# A nanobody interface with a Fibrobacter killer family protein

The target is a plasmid maintenance system killer family protein from Fibrobacter. Its binding site is mostly helical, with strands and loops alongside, and the binder is a nanobody (VHH).

Target sequence: MANGGGVLKIEFRDKELEHCATDEAYAIRRMGKKRAICYRNRIFSLISAENFADLLHYPGRFHELVGNRKGQWACDLDQPYRLIIWGAEPDKAVIWAEVTEAEVIEIVDYHK

Starting nanobody: QVQLVESGGGVVQPGRSLRLSCAASGFKGRILMMGWYRQAPGKQRELVASIWAGSGITNYADSVKGRFTISRDNSKNTMYLQMNSLKPEDTAVYYCATIYPVLSLSRVYLHWGQGTQVTVSS

The two are predicted to dock like this:
Amino acid sequence: MANGGGVLKIEFRDKELEHCATDEAYAIRRMGKKRAICYRNRIFSLISAENFADLLHYPGRFHELVGNRKGQWACDLDQPYRLIIWGAEPDKAVIWAEVTEAEVIEIVDYHK
Amino acid sequence: QVQLVESGGGVVQPGRSLRLSCAASGFKGRILMMGWYRQAPGKQRELVASIWAGSGITNYADSVKGRFTISRDNSKNTMYLQMNSLKPEDTAVYYCATIYPVLSLSRVYLHWGQGTQVTVSS
Repeated sequence: MANGGGVLKIEFRDKELEHCATDEAYAIRRMGKKRAICYRNRIFSLISAENFADLLHYPGRFHELVGNRKGQWACDLDQPYRLIIWGAEPDKAVIWAEVTEAEVIEIVDYHK
Repeated sequence: QVQLVESGGGVVQPGRSLRLSCAASGFKGRILMMGWYRQAPGKQRELVASIWAGSGITNYADSVKGRFTISRDNSKNTMYLQMNSLKPEDTAVYYCATIYPVLSLSRVYLHWGQGTQVTVSS
């Protein structure tokens, strides 16, 4: 396999979040240094992963959500914030090792 | 064409040190992050250390904190990993990697070198 291609394809629902991923100074201005560090490191983990199952081995406590967010994943940012990622339609048969496309959805305050 | 060349690997006894180097060339865009990943036989690739290209913010895997130090020489476009107090569990192929965008993060390259073997054994 040639170097230079990511395996996990990443899209952003929110152009603001995409801008924060590509521009360090912008991210720090918009979400503060602590959150920007966490956020951009999580994005770099997503870029590095081969599929969703691979994320379980990256820092940030990536995990699948349940209930009305089934099919989505979360990971930690600076407390109490979490990053929400869409992976697949809700389905009891989802094989996460085969899911190679992700959509970054939003940052949420976990305690609200 | 982007090229990443690792050097500095080898076979060492536990408790010893190694310094890995990564020479980067051929970039036509802005690098976002540089880092070292490692992969041991039968295990998944893991991030060891990373450094942001702009501010120099560093991050480390918990297993190497206090023992490894990532640094960058911007004048030479070279990144280093100083590995102190090496343990057998540090045995792996170490890869230099960069992240830089092509058009957008939908087309981001995680570009890898060929890797350098580090073996820590008594």

Each effect below rests on a model's assessment of a predicted interface, so structures and outcomes alike are computed, not measured. Numbering is sequential along each chain, without an antibody scheme. Each design is made from, and compared with, the running best, initially the starting nanobody.

## CDR1 and CDR3 near target Thr22

The first design is Arg30Tyr + Met33Val, in CDR1. Binder Arg30 grazes target Thr22, and Met33 rests against target Phe44. The pair is predicted to impair binding severely and is dropped. No reliable pose emerges, so the contacts cannot show which mutation is responsible.

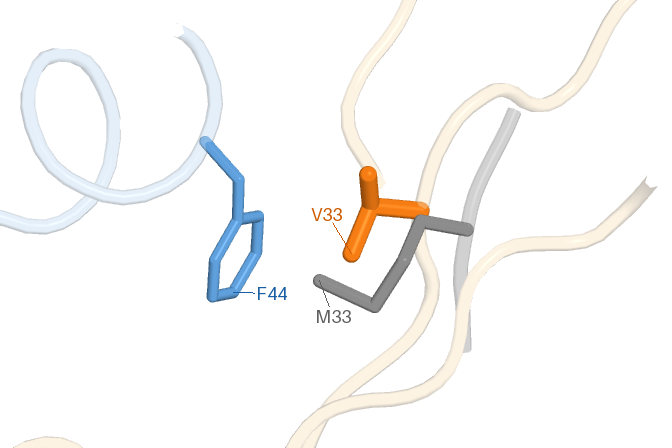
Met33Val beside target Phe44, with the old side chain gray, the new one orange and the target blue. Here and below, any dashes link polar atoms that lie close in one sampled model; the description keeps to bonds found in a majority of the models.

Pro101Tyr replaces a CDR3 proline that has no consistent contact with the target. The modelled interaction gets much stronger, and this design becomes the running best. Tyr101 hydrogen-bonds to target Glu18 and lies against Thr22. The pose shifts, and binder Leu105 leaves target Phe12, Ala21 and Thr22. Tyrosine probably suits this spot because its ring offers a packing surface while its hydroxyl reaches a carboxylate.

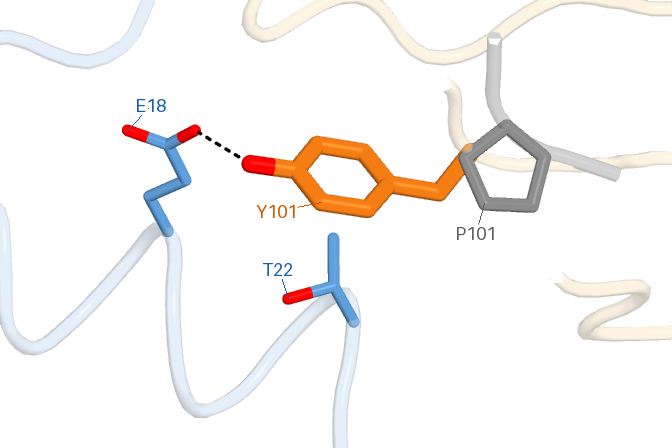
Pro101Tyr with target Glu18 and Thr22.

## CDR2 on the helical face

Trp52Tyr + Ile57Lys changes two CDR2 residues. Binder Trp52 spreads across target Glu24, Ile37, Arg40 and Phe44 and hydrogen-bonds to Asn41, while binder Ile57 meets target Ile37. The calculation strongly disfavors the pair, which is discarded. There is no dependable pose to inspect. A smaller ring, a charge beside a hydrophobic residue, or both could be responsible.

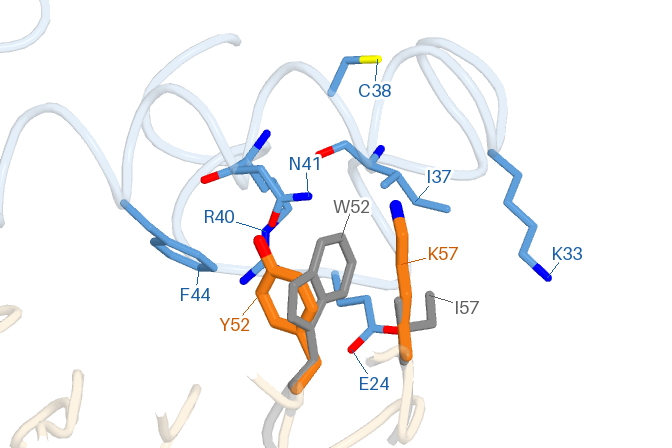
Trp52Tyr + Ile57Lys laid onto the earlier design's pose, near target Glu24, Ile37, Arg40, Asn41 and Phe44.

Trp52Gln exchanges the same broadly contacting indole for a flexible amide. The predicted effect is negative, so tryptophan stays. Gln52 hydrogen-bonds to target Arg40 and Asn41 and still touches Phe44, but no longer covers Glu24 or Ile37. Binder Tyr101 also loses its bond to target Glu18. Polar bonds apparently cannot replace the aromatic surface.

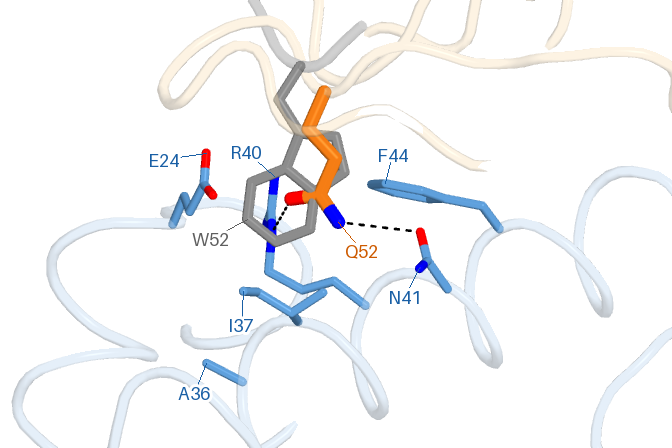
Trp52Gln among target Glu24, Ile37, Arg40, Asn41 and Phe44.

## CDR1 and CDR3 around target Thr22 and Phe44

In Arg30Gly + Leu32Thr, the outgoing arginine now hydrogen-bonds to the backbone of target Thr22, and the leucine touches target Thr22 and Phe44. The modelled interaction gets much weaker, and neither mutation is kept. Gly30 has no stable contact, while Thr32 touches target Thr22 and bonds to Arg40 and the Ala21 backbone. Binder Trp52 loses target Asn41 and Phe44. Disturbed hydrophobic packing may be the cause, though the two mutations cannot be separated.

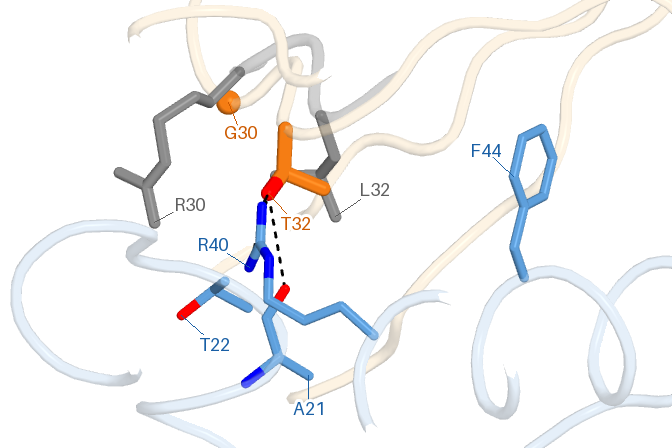
Arg30Gly + Leu32Thr with target Ala21, Thr22, Arg40 and Phe44.

Ile99Leu moves the branch of a CDR3 side chain seated on target Phe44 and Ile47. This is predicted to impair binding, and the running best stands. Leu99 keeps both partners, but its neighbours rearrange: despite some new contacts, binder Leu32 and Trp52 lose target Phe44, and Trp52 loses its bond to target Asn41. Shape at position 99 seems to influence how the other loops settle.

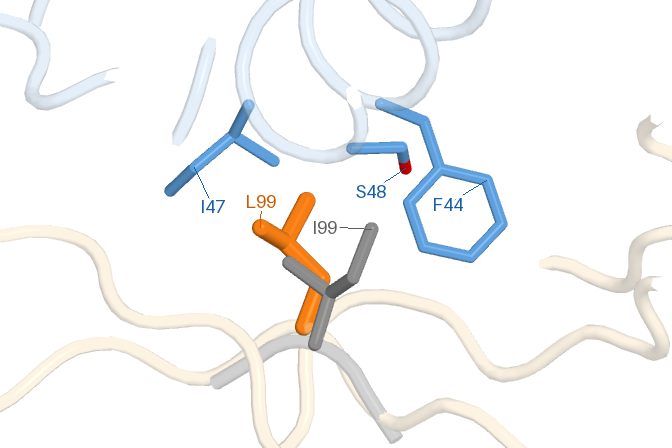
Ile99Leu against target Phe44, Ile47 and Ser48.

Arg30His tests the binder's hydrogen bond to the backbone of target Thr22. Predicted binding is essentially unchanged, and arginine is retained. His30 only brushes that threonine, suggesting that the bond contributes little.

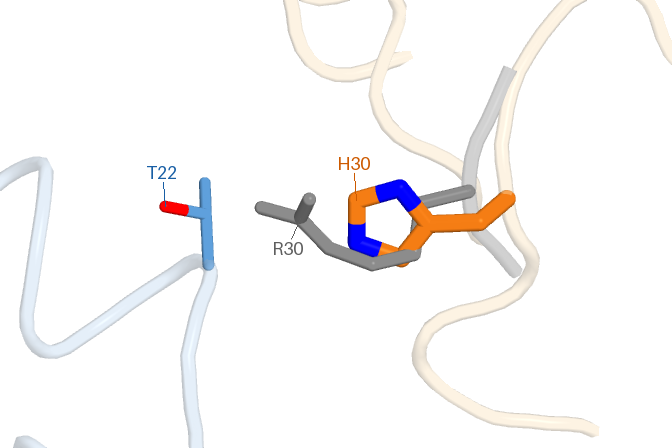
Arg30His next to target Thr22.

Ile99His puts an imidazole where the binder's isoleucine meets target Phe44 and Ile47. It is disfavored by the calculation and set aside. His99 touches the same residues, and binder Val108 gains contact with target Ile47. The contacts alone do not explain the loss, but burying a polar ring against hydrophobic side chains may be costly.

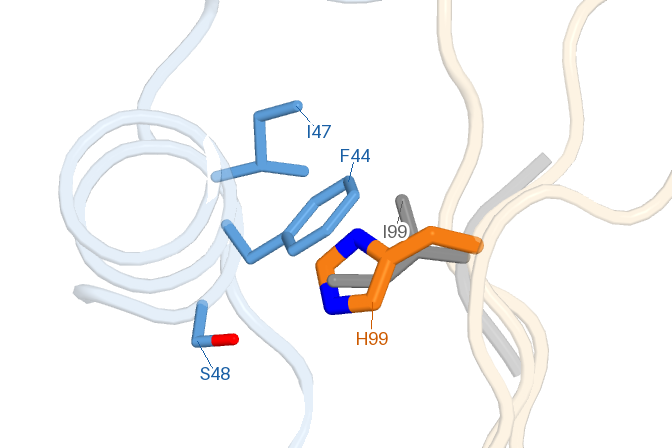
Ile99His against target Phe44, Ile47 and Ser48.

Leu103Pro + Val108Ile alters two CDR3 positions. Leu103 has no lasting target contact, and Val108 only just reaches target Phe12, Thr22 and Ile47. The pair is predicted to improve binding, and both mutations enter the running best. Ile108 sits against target Phe12 and Thr22, while Pro103 remains without a steady partner. The extra carbon may fill a gap, or proline may stiffen the loop; neither can take sole credit.

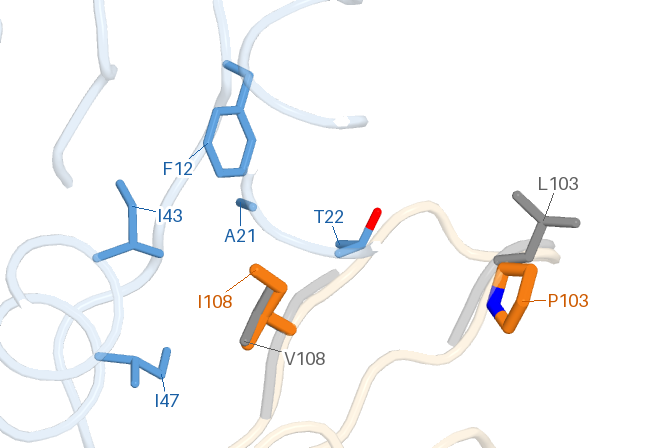
Leu103Pro + Val108Ile with target Phe12, Ala21, Thr22, Ile43 and Ile47.

Arg30Leu substitutes a hydrophobic side chain for the arginine bonded to target Thr22. The predicted effect is neutral, so the running best is unchanged. Like histidine, leucine makes only glancing contact, another sign that neither the charge nor the bond is essential.

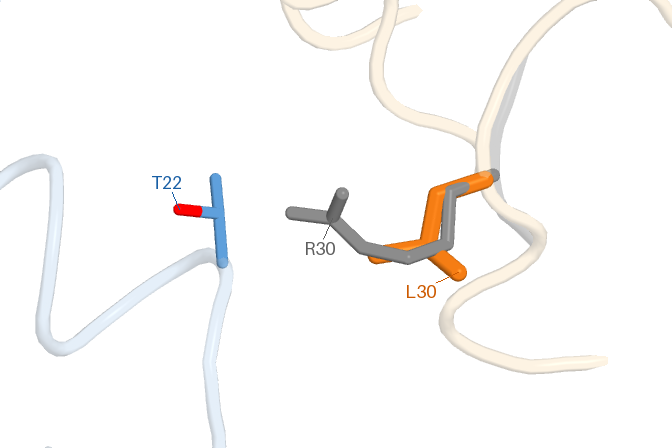
Arg30Leu next to target Thr22.

Ile99Phe enlarges the binder residue lying on target Phe44 and Ile47. The modelled interaction stays about as strong, and isoleucine remains. Phe99 holds both partners, with trades elsewhere: binder Ile108 swaps target Phe12 for Ile47, and binder Gly54 gains a backbone bond to target Glu24, while binder Tyr37 loses its bond to target Ser48 and binder Trp52 loses Phe44. Compared with histidine, a nonpolar ring appears easier to accommodate.

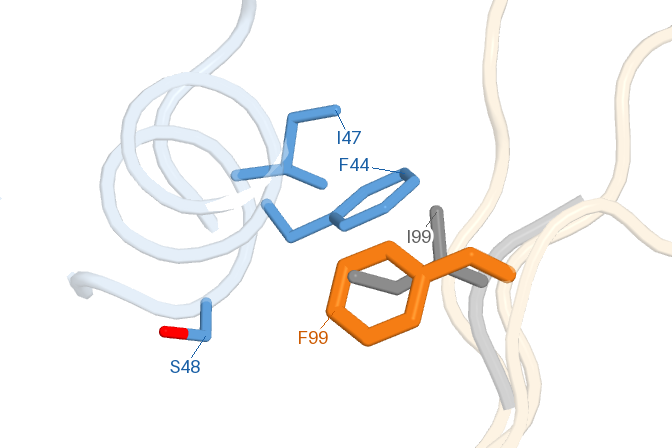
Ile99Phe against target Phe44, Ile47 and Ser48.

## The edges near the target's N-terminus and Glu24

His111Gln changes a residue at the end of CDR3 that has no persistent target contact in the running best. The calculation shows no real preference, and histidine stays. Gln111 finds no steady partner either, which probably explains the indifference.

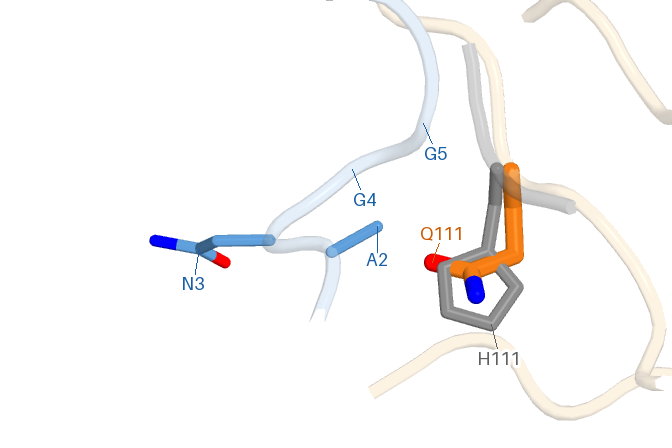
His111Gln near target Ala2, Asn3, Gly4 and Gly5.

Gly54Ser adds a small side chain to a CDR2 residue that skims target Glu24. Predicted binding hardly moves, and the mutation is not carried forward. Ser54 touches that glutamate and forms a backbone hydrogen bond with it. Such a bond may merely replace one with water.

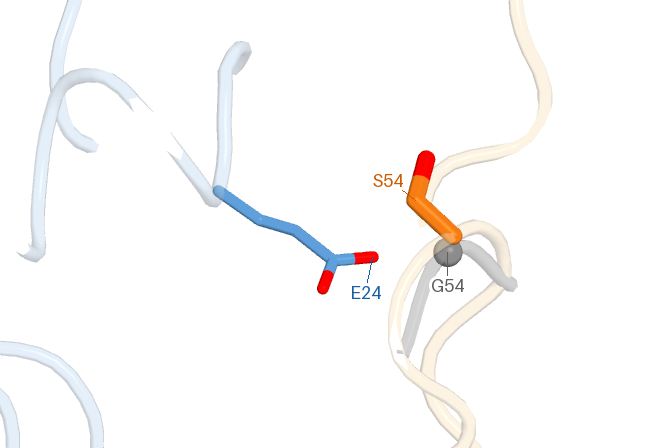
Gly54Ser beside target Glu24.

## CDR2 and the CDR3 base near target Ile47

Trp52Tyr + Leu110Ile involves two loops. Binder Trp52 covers target Glu24, Ile37, Arg40 and Phe44 and bonds to Asn41, while binder Leu110 lies on target Ile47 and Ser48. The net predicted effect is neutral, and the pair is not adopted. Tyr52 keeps most of the tryptophan's contacts, but replaces packing against target Ile37 with a bond to its backbone. Ile110 additionally reaches target Val7. Either both mutations matter little or their effects cancel.

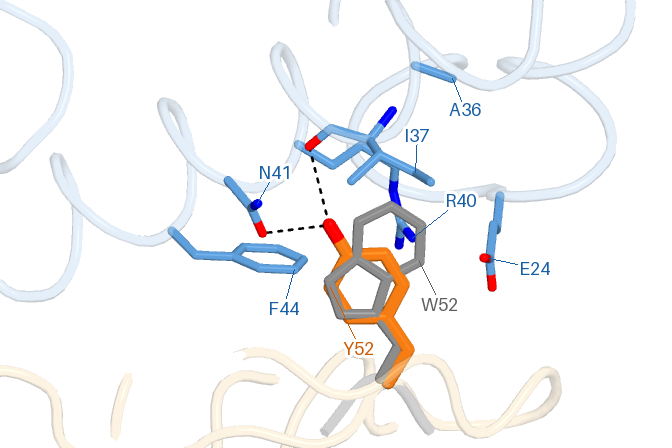
Trp52Tyr among target Glu24, Ile37, Arg40, Asn41 and Phe44.

Leu110Ile alone isolates the change at the binder residue touching target Ile47 and Ser48. It is favored by the calculation and joins the running best. Ile110 keeps both contacts and adds target Val7, so its branching probably fits this patch more closely. The comparison also implies that Trp52Tyr carries a cost that offsets this gain in the paired design.

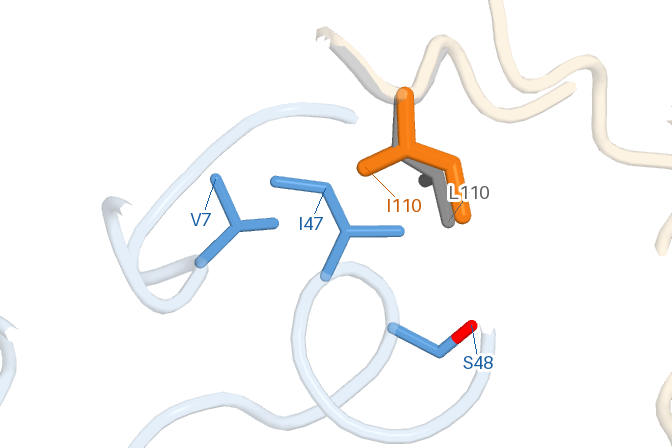
Leu110Ile with target Val7, Ile47 and Ser48.

Ile110Thr keeps that branching but shortens the side chain and adds a hydroxyl where isoleucine meets target Val7, Ile47 and Ser48. The modelled interaction gets weaker, so isoleucine is kept. Thr110 bonds to the backbone of target Ile47 but gives up the packing, and binder Arg107 loses contact with target Lys9. Hydrophobic bulk seems more valuable here than a hydrogen bond.

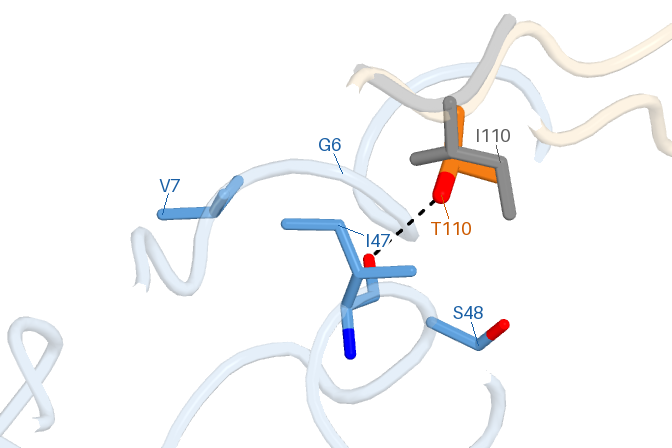
Ile110Thr with target Gly6, Val7, Ile47 and Ser48.

## The whole interface

The overall best design carries Pro101Tyr + Leu103Pro + Val108Ile + Leu110Ile. Its interface is modelled with confidence, and it is predicted to bind far better than the starting nanobody.

Final nanobody: QVQLVESGGGVVQPGRSLRLSCAASGFKGRILMMGWYRQAPGKQRELVASIWAGSGITNYADSVKGRFTISRDNSKNTMYLQMNSLKPEDTAVYYCATIYYVPSLSRIYIHWGQGTQVTVSS

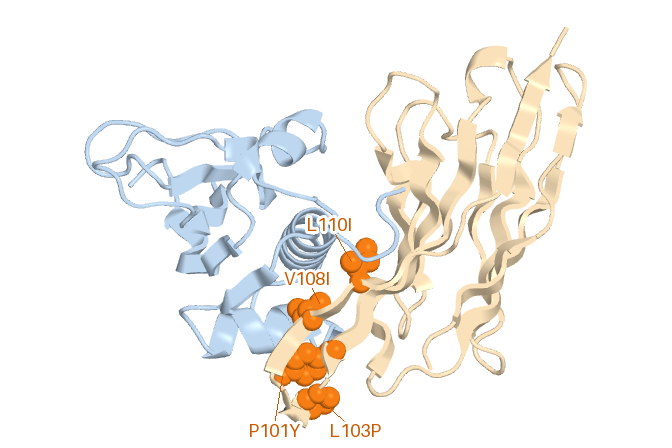
The final complex, with the target pale blue, the binder pale orange and the side chains that differ from the start as orange spheres.

Against this target, the predictions favor well-fitted nonpolar side chains, supported by aromatic rings that also hydrogen-bond. Binder position 52 does best with tryptophan across the helical face, and position 101 benefits from tyrosine reaching target Glu18 and Thr22. Isoleucine or phenylalanine suits position 99, over target Phe44 and Ile47, and isoleucine suits position 110, beside target Val7, Ile47 and Ser48. Binder Pro103 and Ile108 are favored as a pair. Keeping binder Leu32, Met33 and Ile57 looks prudent, although each is changed only alongside another mutation.

Binder positions 30, 54 and 111 tolerate the single substitutions tried, without predicted gain. Framework contacts, including binder Tyr37 with target Ser48 and the salt bridge from binder Arg45 to target Glu50, remain untested. The predictions disfavor leucine at position 99 and the replacement of nonpolar surface with polar groups at positions 52, 99 and 110, even where a new hydrogen bond forms.